# Side-chain choices in a nanobody against a mitochondrial PGP phosphatase

The target is the mitochondrial PGP phosphatase from Kickxellaceae, or possibly one domain of it: MVQWFNAAGVRSVIEVVTRPRLLLPHMVVPDIRSLPLEVLQRRGIRFLVFDKDNCLTAPYSTHLHPPFATAWLRCKTLFPGRILVVSNSAGTKDDHAHSEAAAIERALGVPVLRHAVKKPGCAAEILEKLGQMACQAAGPGHIAVVGDRLATDIVLANKAHMLAIWTTEIIARKGDSAVAAALRQIEHRAYRVLRRAGIRAPPHESGIPDCAAAPSQKEAKQKNKTK

The starting binder is a nanobody (VHH): QLQLVESGGGLVQAGGSLRLSCTASGSVRAMGWFRQGPGKEREFVASINVYDGSIYYVDSVKGRFTISRDNAKNTLYLQMNSLKSEDTAVYYCAALGLNPIDTRVHWGKGTRVTVSS

The two are predicted to dock like this:
């Protein structure tokens, strides 16, 4: 993991410094319970690509976070056969015999990408896998990436012209290293600074604007919870 | 294998009410109602999280439909009030089983609701 971050991390830093828009999501939500799935469908999104850790599961867990059960039911029902999980640990070279990926597939009931290039550099592998799953080409204008990390998930989406959805609340702090926690704080601060400077994500084919306002997503989540 | 059996569908006049039921053969961690109208894709209606009791509705039914669950009977209900012709559909019950490492969606066969003008 540290070795991977050294090589791909340097490349990612250069890209972010020269193209800061890549760090900006189109949509910001607390977690997957706030995903406006019907809006996404109406705007042409047909595929969902999820990060695993702190997005669907606690770090190092194969179990779906229990409060997310209804959101996950809705995702799988509205996007049947069109959900892919992408992890920088599971399904990579670091995952011996891809046994972690297989365990997560059984637990979540959706495919986990096996990939040689880690996020944010694995867009081609994602597109290929989604096309295989749908038996037709999967265009980036129809793909939403949902993840908790700007430098990996959001940069991946923006570089590949996919819709970038950032989840800001973590599931478990105990699974986080001090380094991961520090990086997350840096990312949240970077987001606020770039947003204040007027920087927005590259336009996406769906026409969904940069998700600047967490209150509107909180408001939608609150309405869903109240019956 | 987890099985879901729906009941309570039928013909009702616009403005009327109907209550759907769905009984699960085993423990679940989330249940919901989906519907498919004539010539339309299947859409979400309402869901309930068994873990914390949180409830979600699609906007078009908020204030008219109420989802609830009887844990003792392992039965999900959908109370549908102020029915409109647009609510005409086959209503399906769906669930995630309790097994935290197997999150397959299980479906009922559906129950037809027809709202006449």
């Amino acid at each position: 993991m540290v070795q991977w971050f050294n090589a791909a991390g340097v490349r990612s830093v250069i890209e972010v410094v020269t193209r800061p828009r890549l760090l900006l999501p189109h949509m910001v939500v607390p977690d997957i319970r706030s995903l406006p799935l019907e809006v996404l469908q109406r705007r042409g999104i047909r595929f969902l690509v999820f990060d695993k850790d702190n997005c669907l599961t606690a770090p190092y867990s194969t179990h779906l976070h229990p409060p997310f059960a209804t959101a996950w039911l809705r995702c799988k029902t509205l996007f049947p056969g069109r959900i892919l999980v992408v992890s920088n640990s599971a399904g990579t070279k670091d995952d011996h015999a891809h046994s972690e990926a297989a365990a997560i597939e059984r637990a979540l009931g959706v495919p986990v990408l096996r990939h040689a290039v880690k996020k944010p550099g694995c867009a081609a592998e994602i597109l290929e896998k989604l096309g295989q799953m749908a038996c037709q080409a999967a265009g980036p204008g129809h793909i939403a990436v949902v993840g908790d990390r700007l430098a990996t998930d959001i940069v991946l989406a923006n570089k590949a012209h996919m819709l970038a959805i950032w989840t800001t609340e973590i599931i478990a702090r105990k699974g986080d290293s001090a380094v991961a926690a520090a990086l997350r704080q840096i990312e949240h601060r970077a987001y606020r600074v770039l947003r204040r400077a007027g920087i927005r994500a590259p336009p996406h084919e769906s026409g969904i604007p940069d998700c600047a306002a967490a209150p509107s997503q909180k408001e939608a989540k609150q309405k869903n919870k109240t019956k | 294998q987890l099985q879901l059996v729906e009941s309570g569908g039928g013909l009702v006049q616009a403005g009327g009410s109907l209550r759907l039921s769905c009984t699960a053969s085993g423990s679940v961690r989330a249940m919901g109602w989906f519907r498919q109208g004539p010539g339309k894709e299947r859409e979400f209606v309402a869901s309930i999280n068994v873990y914390d009791g949180s409830i979600y509705y699609v906007d078009s039914v908020k204030g008219r439909f109420t989802i609830s669950r009887d844990n003792a009977k392992n039965t999900l209900y959908l109370q549908m009030n102020s029915l409109k012709s647009e609510d005409t559909a086959v209503y399906y019950c769906a669930a995630l089983g309790l097994n935290p490492i197997d999150t397959r969606v299980h479906w009922g066969k559906g129950t037809r609701v027809t709202v006449s003008s």

Residues are numbered sequentially along each chain, without an antibody numbering scheme. All structures and outcomes described here come from computation, and none has been measured experimentally.

The site is mostly helical. A target helix running from P66 to L78 presents A69, T70, W72, L73, R74, K76 and T77 to the nanobody. Nearby lie the target's loop residue H63 and the end of another helix, R106 to L108, followed by G109. Each mutant is made from the best design so far, the incumbent, and compared with it. All edits are in the binder.

## 1. A30I, N49I and I101L

Binder A30 rests against target A69 and T70. Binder N49 touches target T70 and hydrogen-bonds to the backbone of P66 and P67, while I101 lies against target H63 and A107.

The mutant ranks far lower and is dropped. It has no reliable bound model. Crowding at position 30 or lost hydrogen bonds at 49 could be responsible, but the effects cannot be separated here.

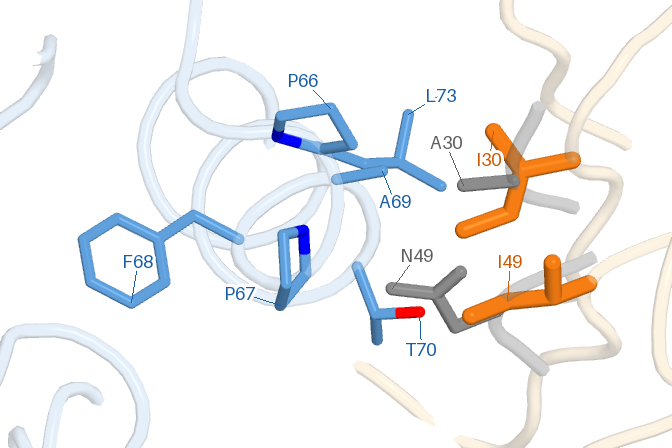
A30I and N49I are shown near target P66, P67, A69 and T70, with old side chains gray, new ones orange and target residues blue. These views use one predicted model apiece and draw its polar contacts as dashes; a bond that most other predictions lack is treated as absent in the text.

## 2. R29A, Y51G and I101D

Binder R29 contacts target A69, Y51 covers target P66 and P67, and I101 meets target H63 and A107.

This combination is predicted to bind more tightly and becomes the incumbent. A29 only grazes target A69, and neither G51 nor D101 keeps a lasting contact. The nanobody shifts, and its T103 gains a hydrogen bond to the backbone of target R106 while losing its packing against L108. Shedding bulk may allow a better overall fit, though no single edit can be credited.

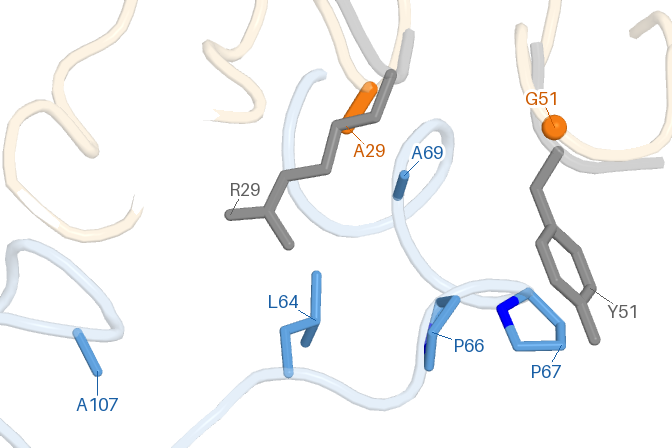
R29A and Y51G are shown near target P66, P67 and A69.

## 3. A30V, Y56V and A94F

Binder A30 still sits on target A69 and T70. In the binder, Y56 has no consistent partner at this stage, and A94 just reaches target L73.

The mutant comes out far behind in the prediction and cannot be placed confidently on the target. Larger side chains at 30 or 94 might obstruct the approach to the helix.

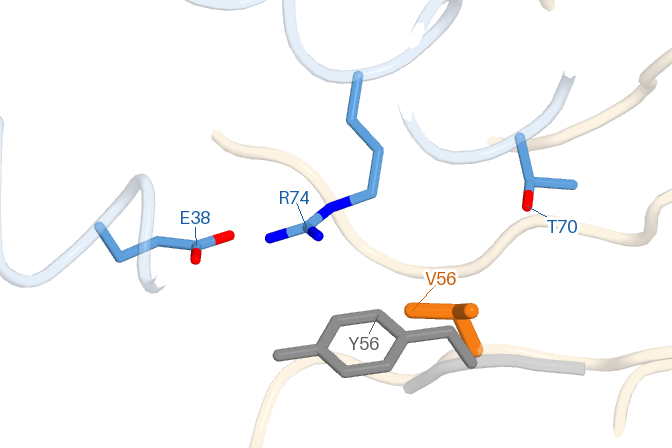
Y56V is laid onto the incumbent's pose, near target E38, T70 and R74.

## 4. A30V

Here the only edit is valine for the alanine facing target A69 and T70.

Predicted binding is far weaker, with no dependable pose. A30V alone is therefore enough to cause a loss like that of mutant 3. Valine branches close to the backbone, and its extra methyl groups probably have no room against the helix.

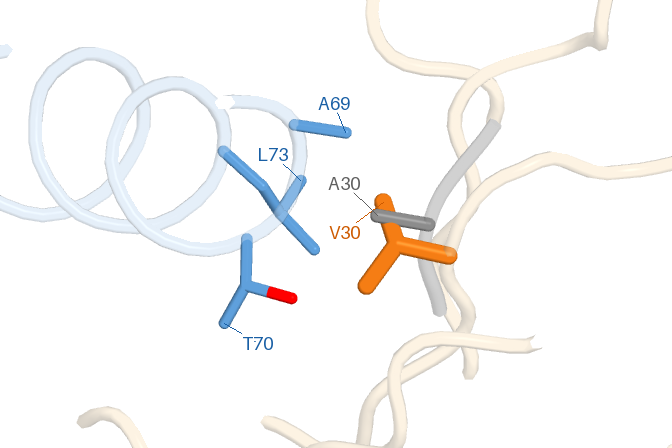
A30V is shown with target A69, T70 and L73.

## 5. A30S, D52L and Y56D

Binder A30 contacts target A69 and T70, D52 brushes target P67, and Y56 makes no stable contact.

The mutant ranks far below the incumbent, although it retains a pose. S30 keeps alanine's contacts and hydrogen-bonds to the backbone of target A69. L52 presses on target P67, D56 skims target T70, and binder F34 gains contact with target R74. These added contacts do not explain the loss. Burying a hydroxyl may be costly, or the binder's loop may need D52.

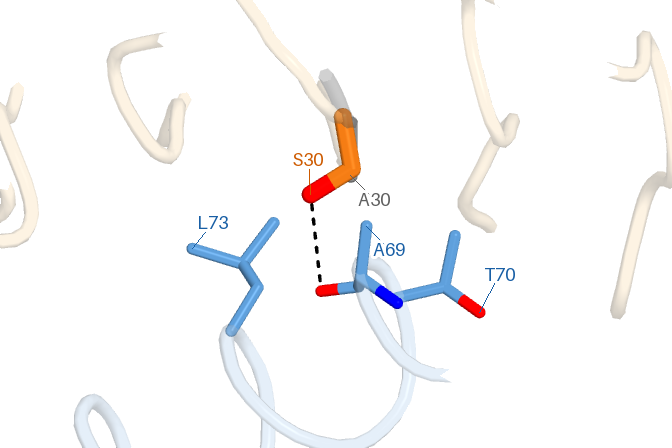
A30S is shown with target A69, T70 and L73.

## 6. A30E

Glutamate replaces the alanine lying against target A69 and T70.

This mutant is predicted to bind far worse, and no convincing complex emerges. A long, charged side chain probably suits this close approach poorly, since it needs both space and water.

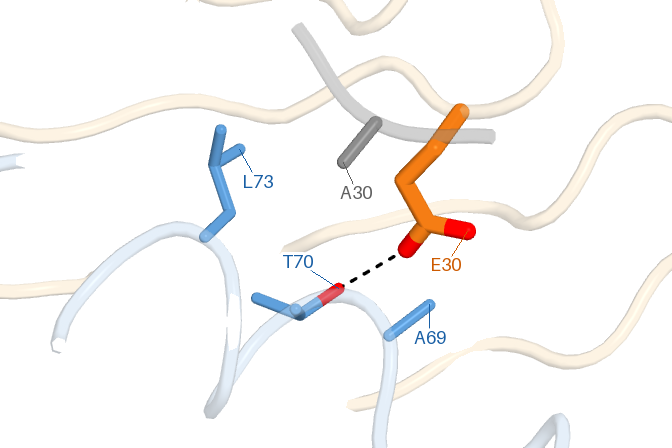
A30E is shown beside target A69, T70 and L73.

## 7. D102N

Binder D102, which has no persistent contact with the target, becomes its neutral amide counterpart.

The mutant ranks higher, and D102N is carried forward. N102 only lightly touches target R106 and A107, but its neighbours engage differently. Binder P100 settles against target H63, and D101 hydrogen-bonds to that histidine. Binder T103 gains a backbone-to-backbone hydrogen bond with target A107, giving up its packing there and its bond to target R106. The C-terminal end of a helix exposes electron-rich carbonyl oxygens, so removing a nearby negative charge plausibly helps the loop seat.

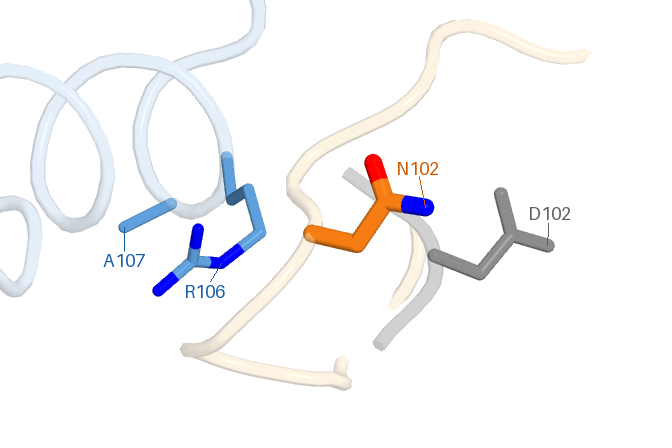
D102N is shown beside target R106 and A107.

## 8. R104D

This edit reverses the charge of binder R104, which lies at the edge of contact with target K76.

Predicted binding is essentially unchanged, so the incumbent stays. D104 grazes target K76 and G109, and binder T103 adds hydrogen bonds to target W72 and K76. An acid near lysine might seem attractive, but position 104 is probably too peripheral for its charge to matter much.

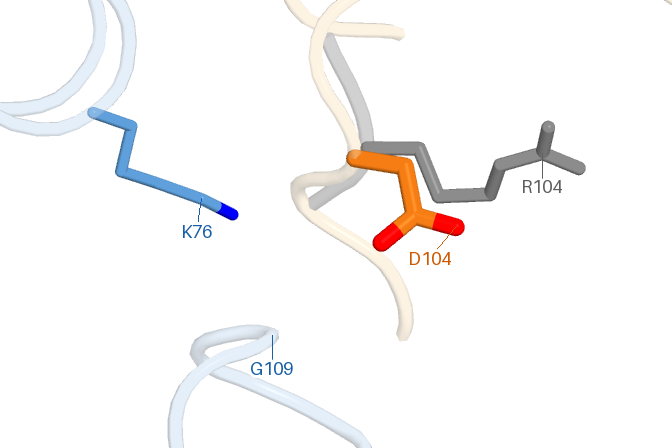
R104D is shown near target K76 and G109.

## 9. A29M

Binder A29, in marginal contact with target A69, becomes the longer methionine.

The two designs rank about level, and alanine is retained. M29 does pack against target A69, but that contact may bury too little surface to repay the cost of restraining a flexible side chain.

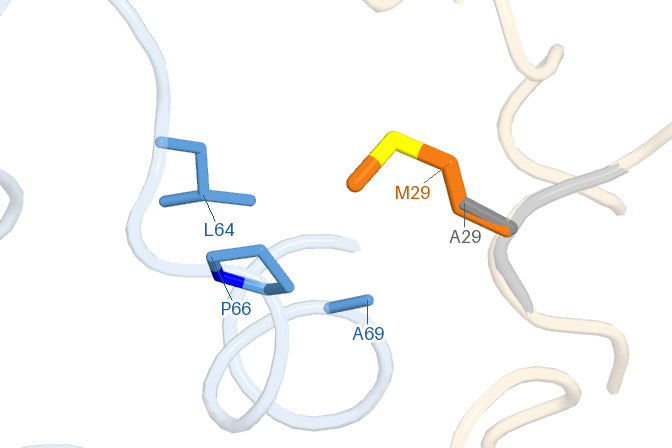
A29M is shown near target L64, P66 and A69, with the old binder laid onto the new pose.

## 10. N49V

In the incumbent, binder N49 hydrogen-bonds to the backbone of target P66.

With valine there, the nanobody is predicted to bind far more weakly, and its placement becomes uncertain. Valine's side chain cannot donate a hydrogen bond, which suggests that the amide is an anchor. The isoleucine in mutant 1 has the same limitation.

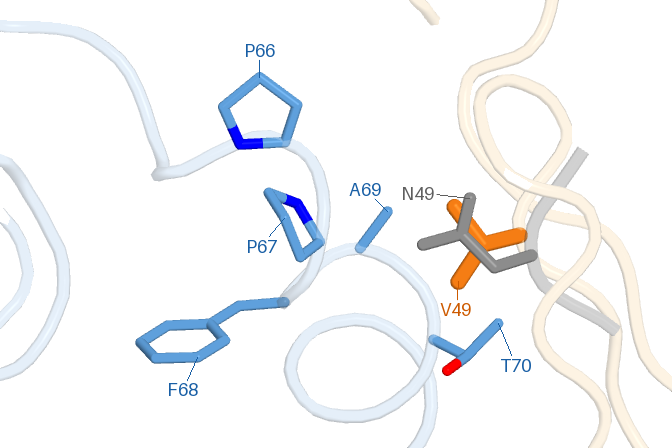
N49V is shown with target residues P66 to T70.

## 11. D52E

Binder D52, which just reaches target P67, is lengthened by one methylene group and keeps its charge.

The prediction puts this mutant far behind. E52 lies more fully against target P67, as L52 does in mutant 5, so no lost contact explains the result. The short aspartate may support the shape of its own loop, or longer side chains may crowd the proline.

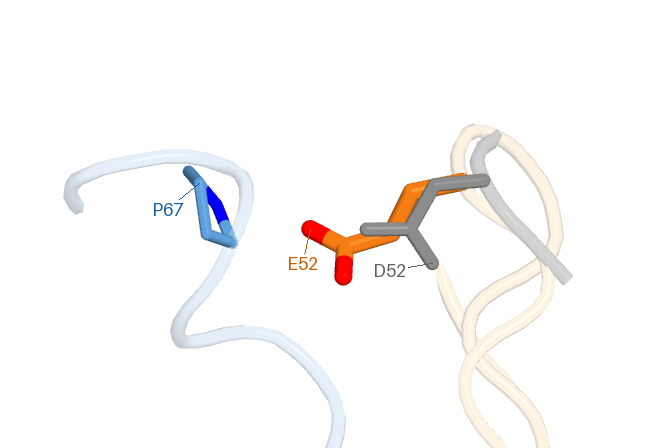
D52E is shown beside target P67, with the old binder laid onto the new pose.

## 12. P100T

Threonine replaces binder P100, whose ring rests on target H63.

The mutant ranks lower. T100 scarcely meets target H63, and binder D101 loses its hydrogen bond to it. Binder T103 also loses its backbone pairing with target A107 and its bond to the backbone of L108. Proline's rigidity probably holds these neighbours in position.

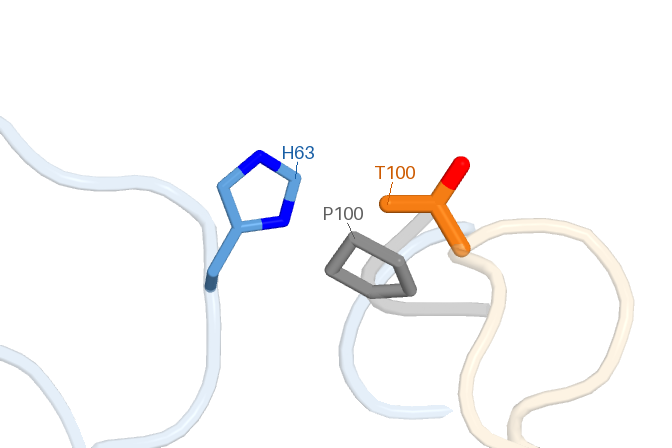
P100T is shown beside target H63.

## 13. L98A

Binder L98, which makes no sustained contact with the target, is shortened to alanine.

The mutant comes out ahead in the prediction and becomes the incumbent. A98 is likewise out of contact, and binder V105 loses its packing against target T77. The contacts do not account for the gain; an indirect effect on loop shape is possible.

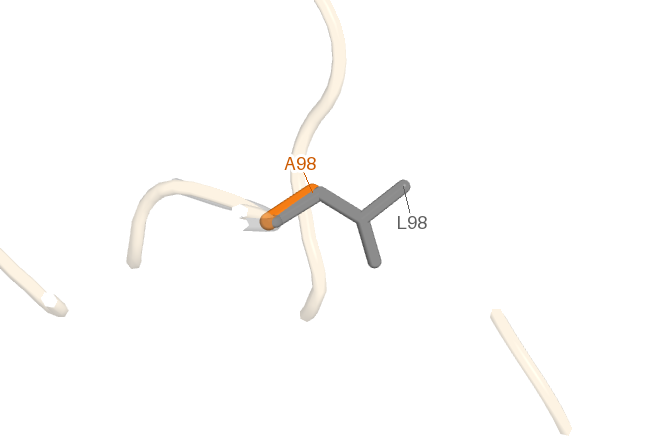
L98A is shown with no target residue close enough to be drawn.

## 14. Y56F

Binder Y56 now lies against target R74, and this edit removes its hydroxyl.

The ranking hardly moves, so tyrosine stays. F56 makes only glancing contact with target R33 and R74, and binder F34 loses its packing on target L73. The hydroxyl appears dispensable.

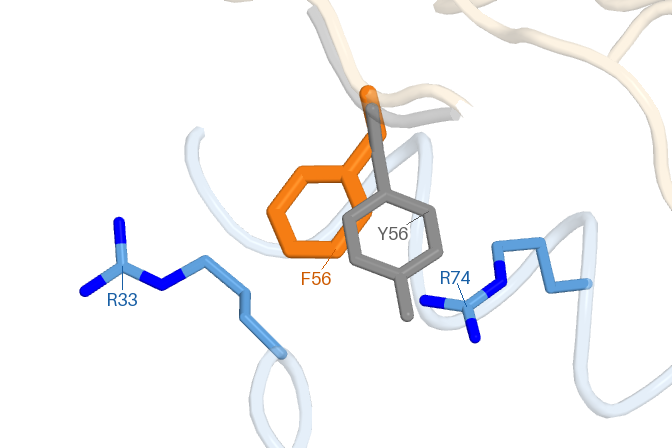
Y56F is shown near target R33 and R74.

## 15. Y56K

Lysine replaces the same tyrosine next to target R74.

The mutant is predicted to bind about as well as the incumbent and is not adopted. K56 lies against target R74 despite their like charges, and binder V105 regains contact with target T77. Exposure to water may soften the repulsion.

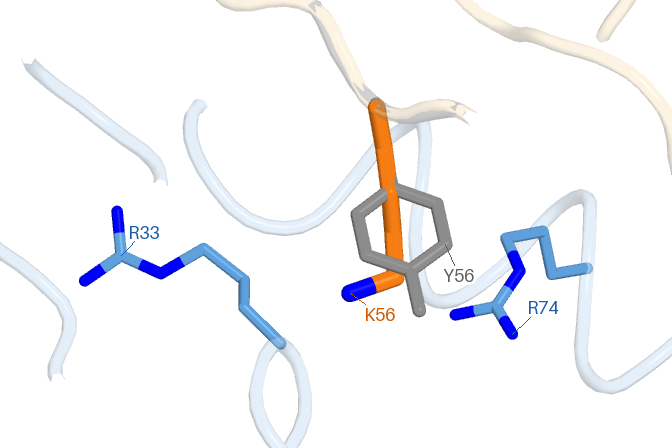
Y56K is shown near target R33 and R74, with the old binder laid onto the new pose.

## 16. N102D

Binder N102, lightly touching target R106 and A107, returns to aspartate.

The reversion is predicted to bind worse, so asparagine remains. D102 makes the same faint contacts, which leaves charge near the helix end as a likely cause, in agreement with mutant 7.

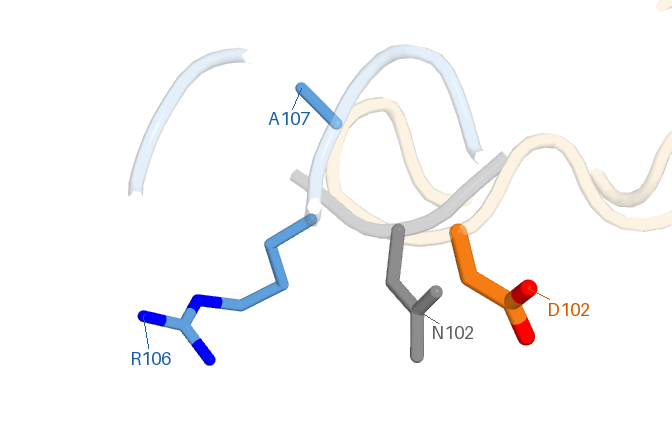
N102D is shown beside target R106 and A107.

## 17. T103S

Serine replaces binder T103, whose backbone hydrogen-bonds to target K76 and A107 and whose hydroxyl bonds to the backbone of A107.

There is no appreciable change in rank, and threonine is kept. S103 preserves the bonds made by its backbone but lacks the side-chain bond. The main chain seems to do most of the work here.

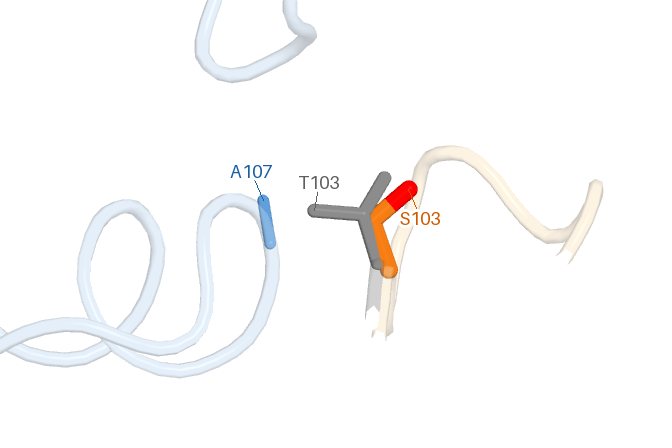
T103S is shown beside target A107, with the old binder laid onto the new pose.

## What the target favors

The best design is mutant 13, which carries R29A, Y51G, L98A, I101D and D102N. It ranks far higher than the start, and its interface is predicted with confidence.

Its sequence is: QLQLVESGGGLVQAGGSLRLSCTASGSVAAMGWFRQGPGKEREFVASINVGDGSIYYVDSVKGRFTISRDNAKNTLYLQMNSLKSEDTAVYYCAALGANPDNTRVHWGKGTRVTVSS

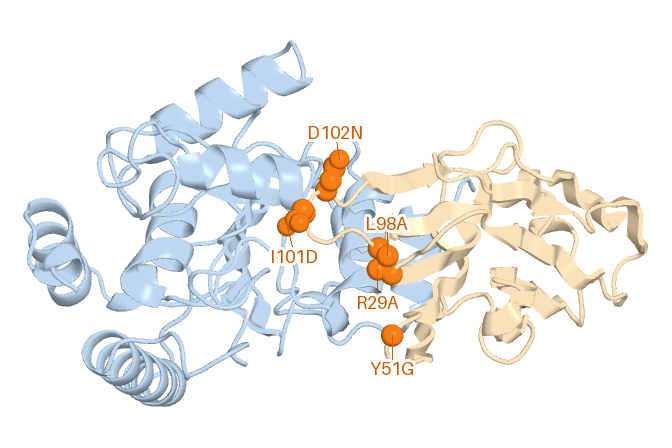
The whole final complex shows the target in pale blue and the binder in pale orange, with side chains that differ from the start as orange spheres.

The predictions favor a close fit along the target helix from P66 to L78. At binder position 30 they prefer a small alanine against target A69 and T70, and at 49 an asparagine that can bond to the backbone of target P66. Binder F34, F44, L96, V105 and W107 supply hydrophobic packing along the helix, and S47 meets target T70, although none of these is varied.

Around target H63 and A107, the predictions favor a binder loop with a rigid P100, a hydrogen-bonding D101, a neutral N102, and threonine or serine at 103 with its backbone engaged. Alanine is preferred to leucine at 98, while positions 29, 56 and 104 tolerate the single edits tried.

The changes to avoid, on these predictions, are bulk or charge at binder position 30, a branched nonpolar residue at 49, lengthening D52, replacing P100, and a negative charge at 102. Extra contacts alone are a poor guide to better predicted binding.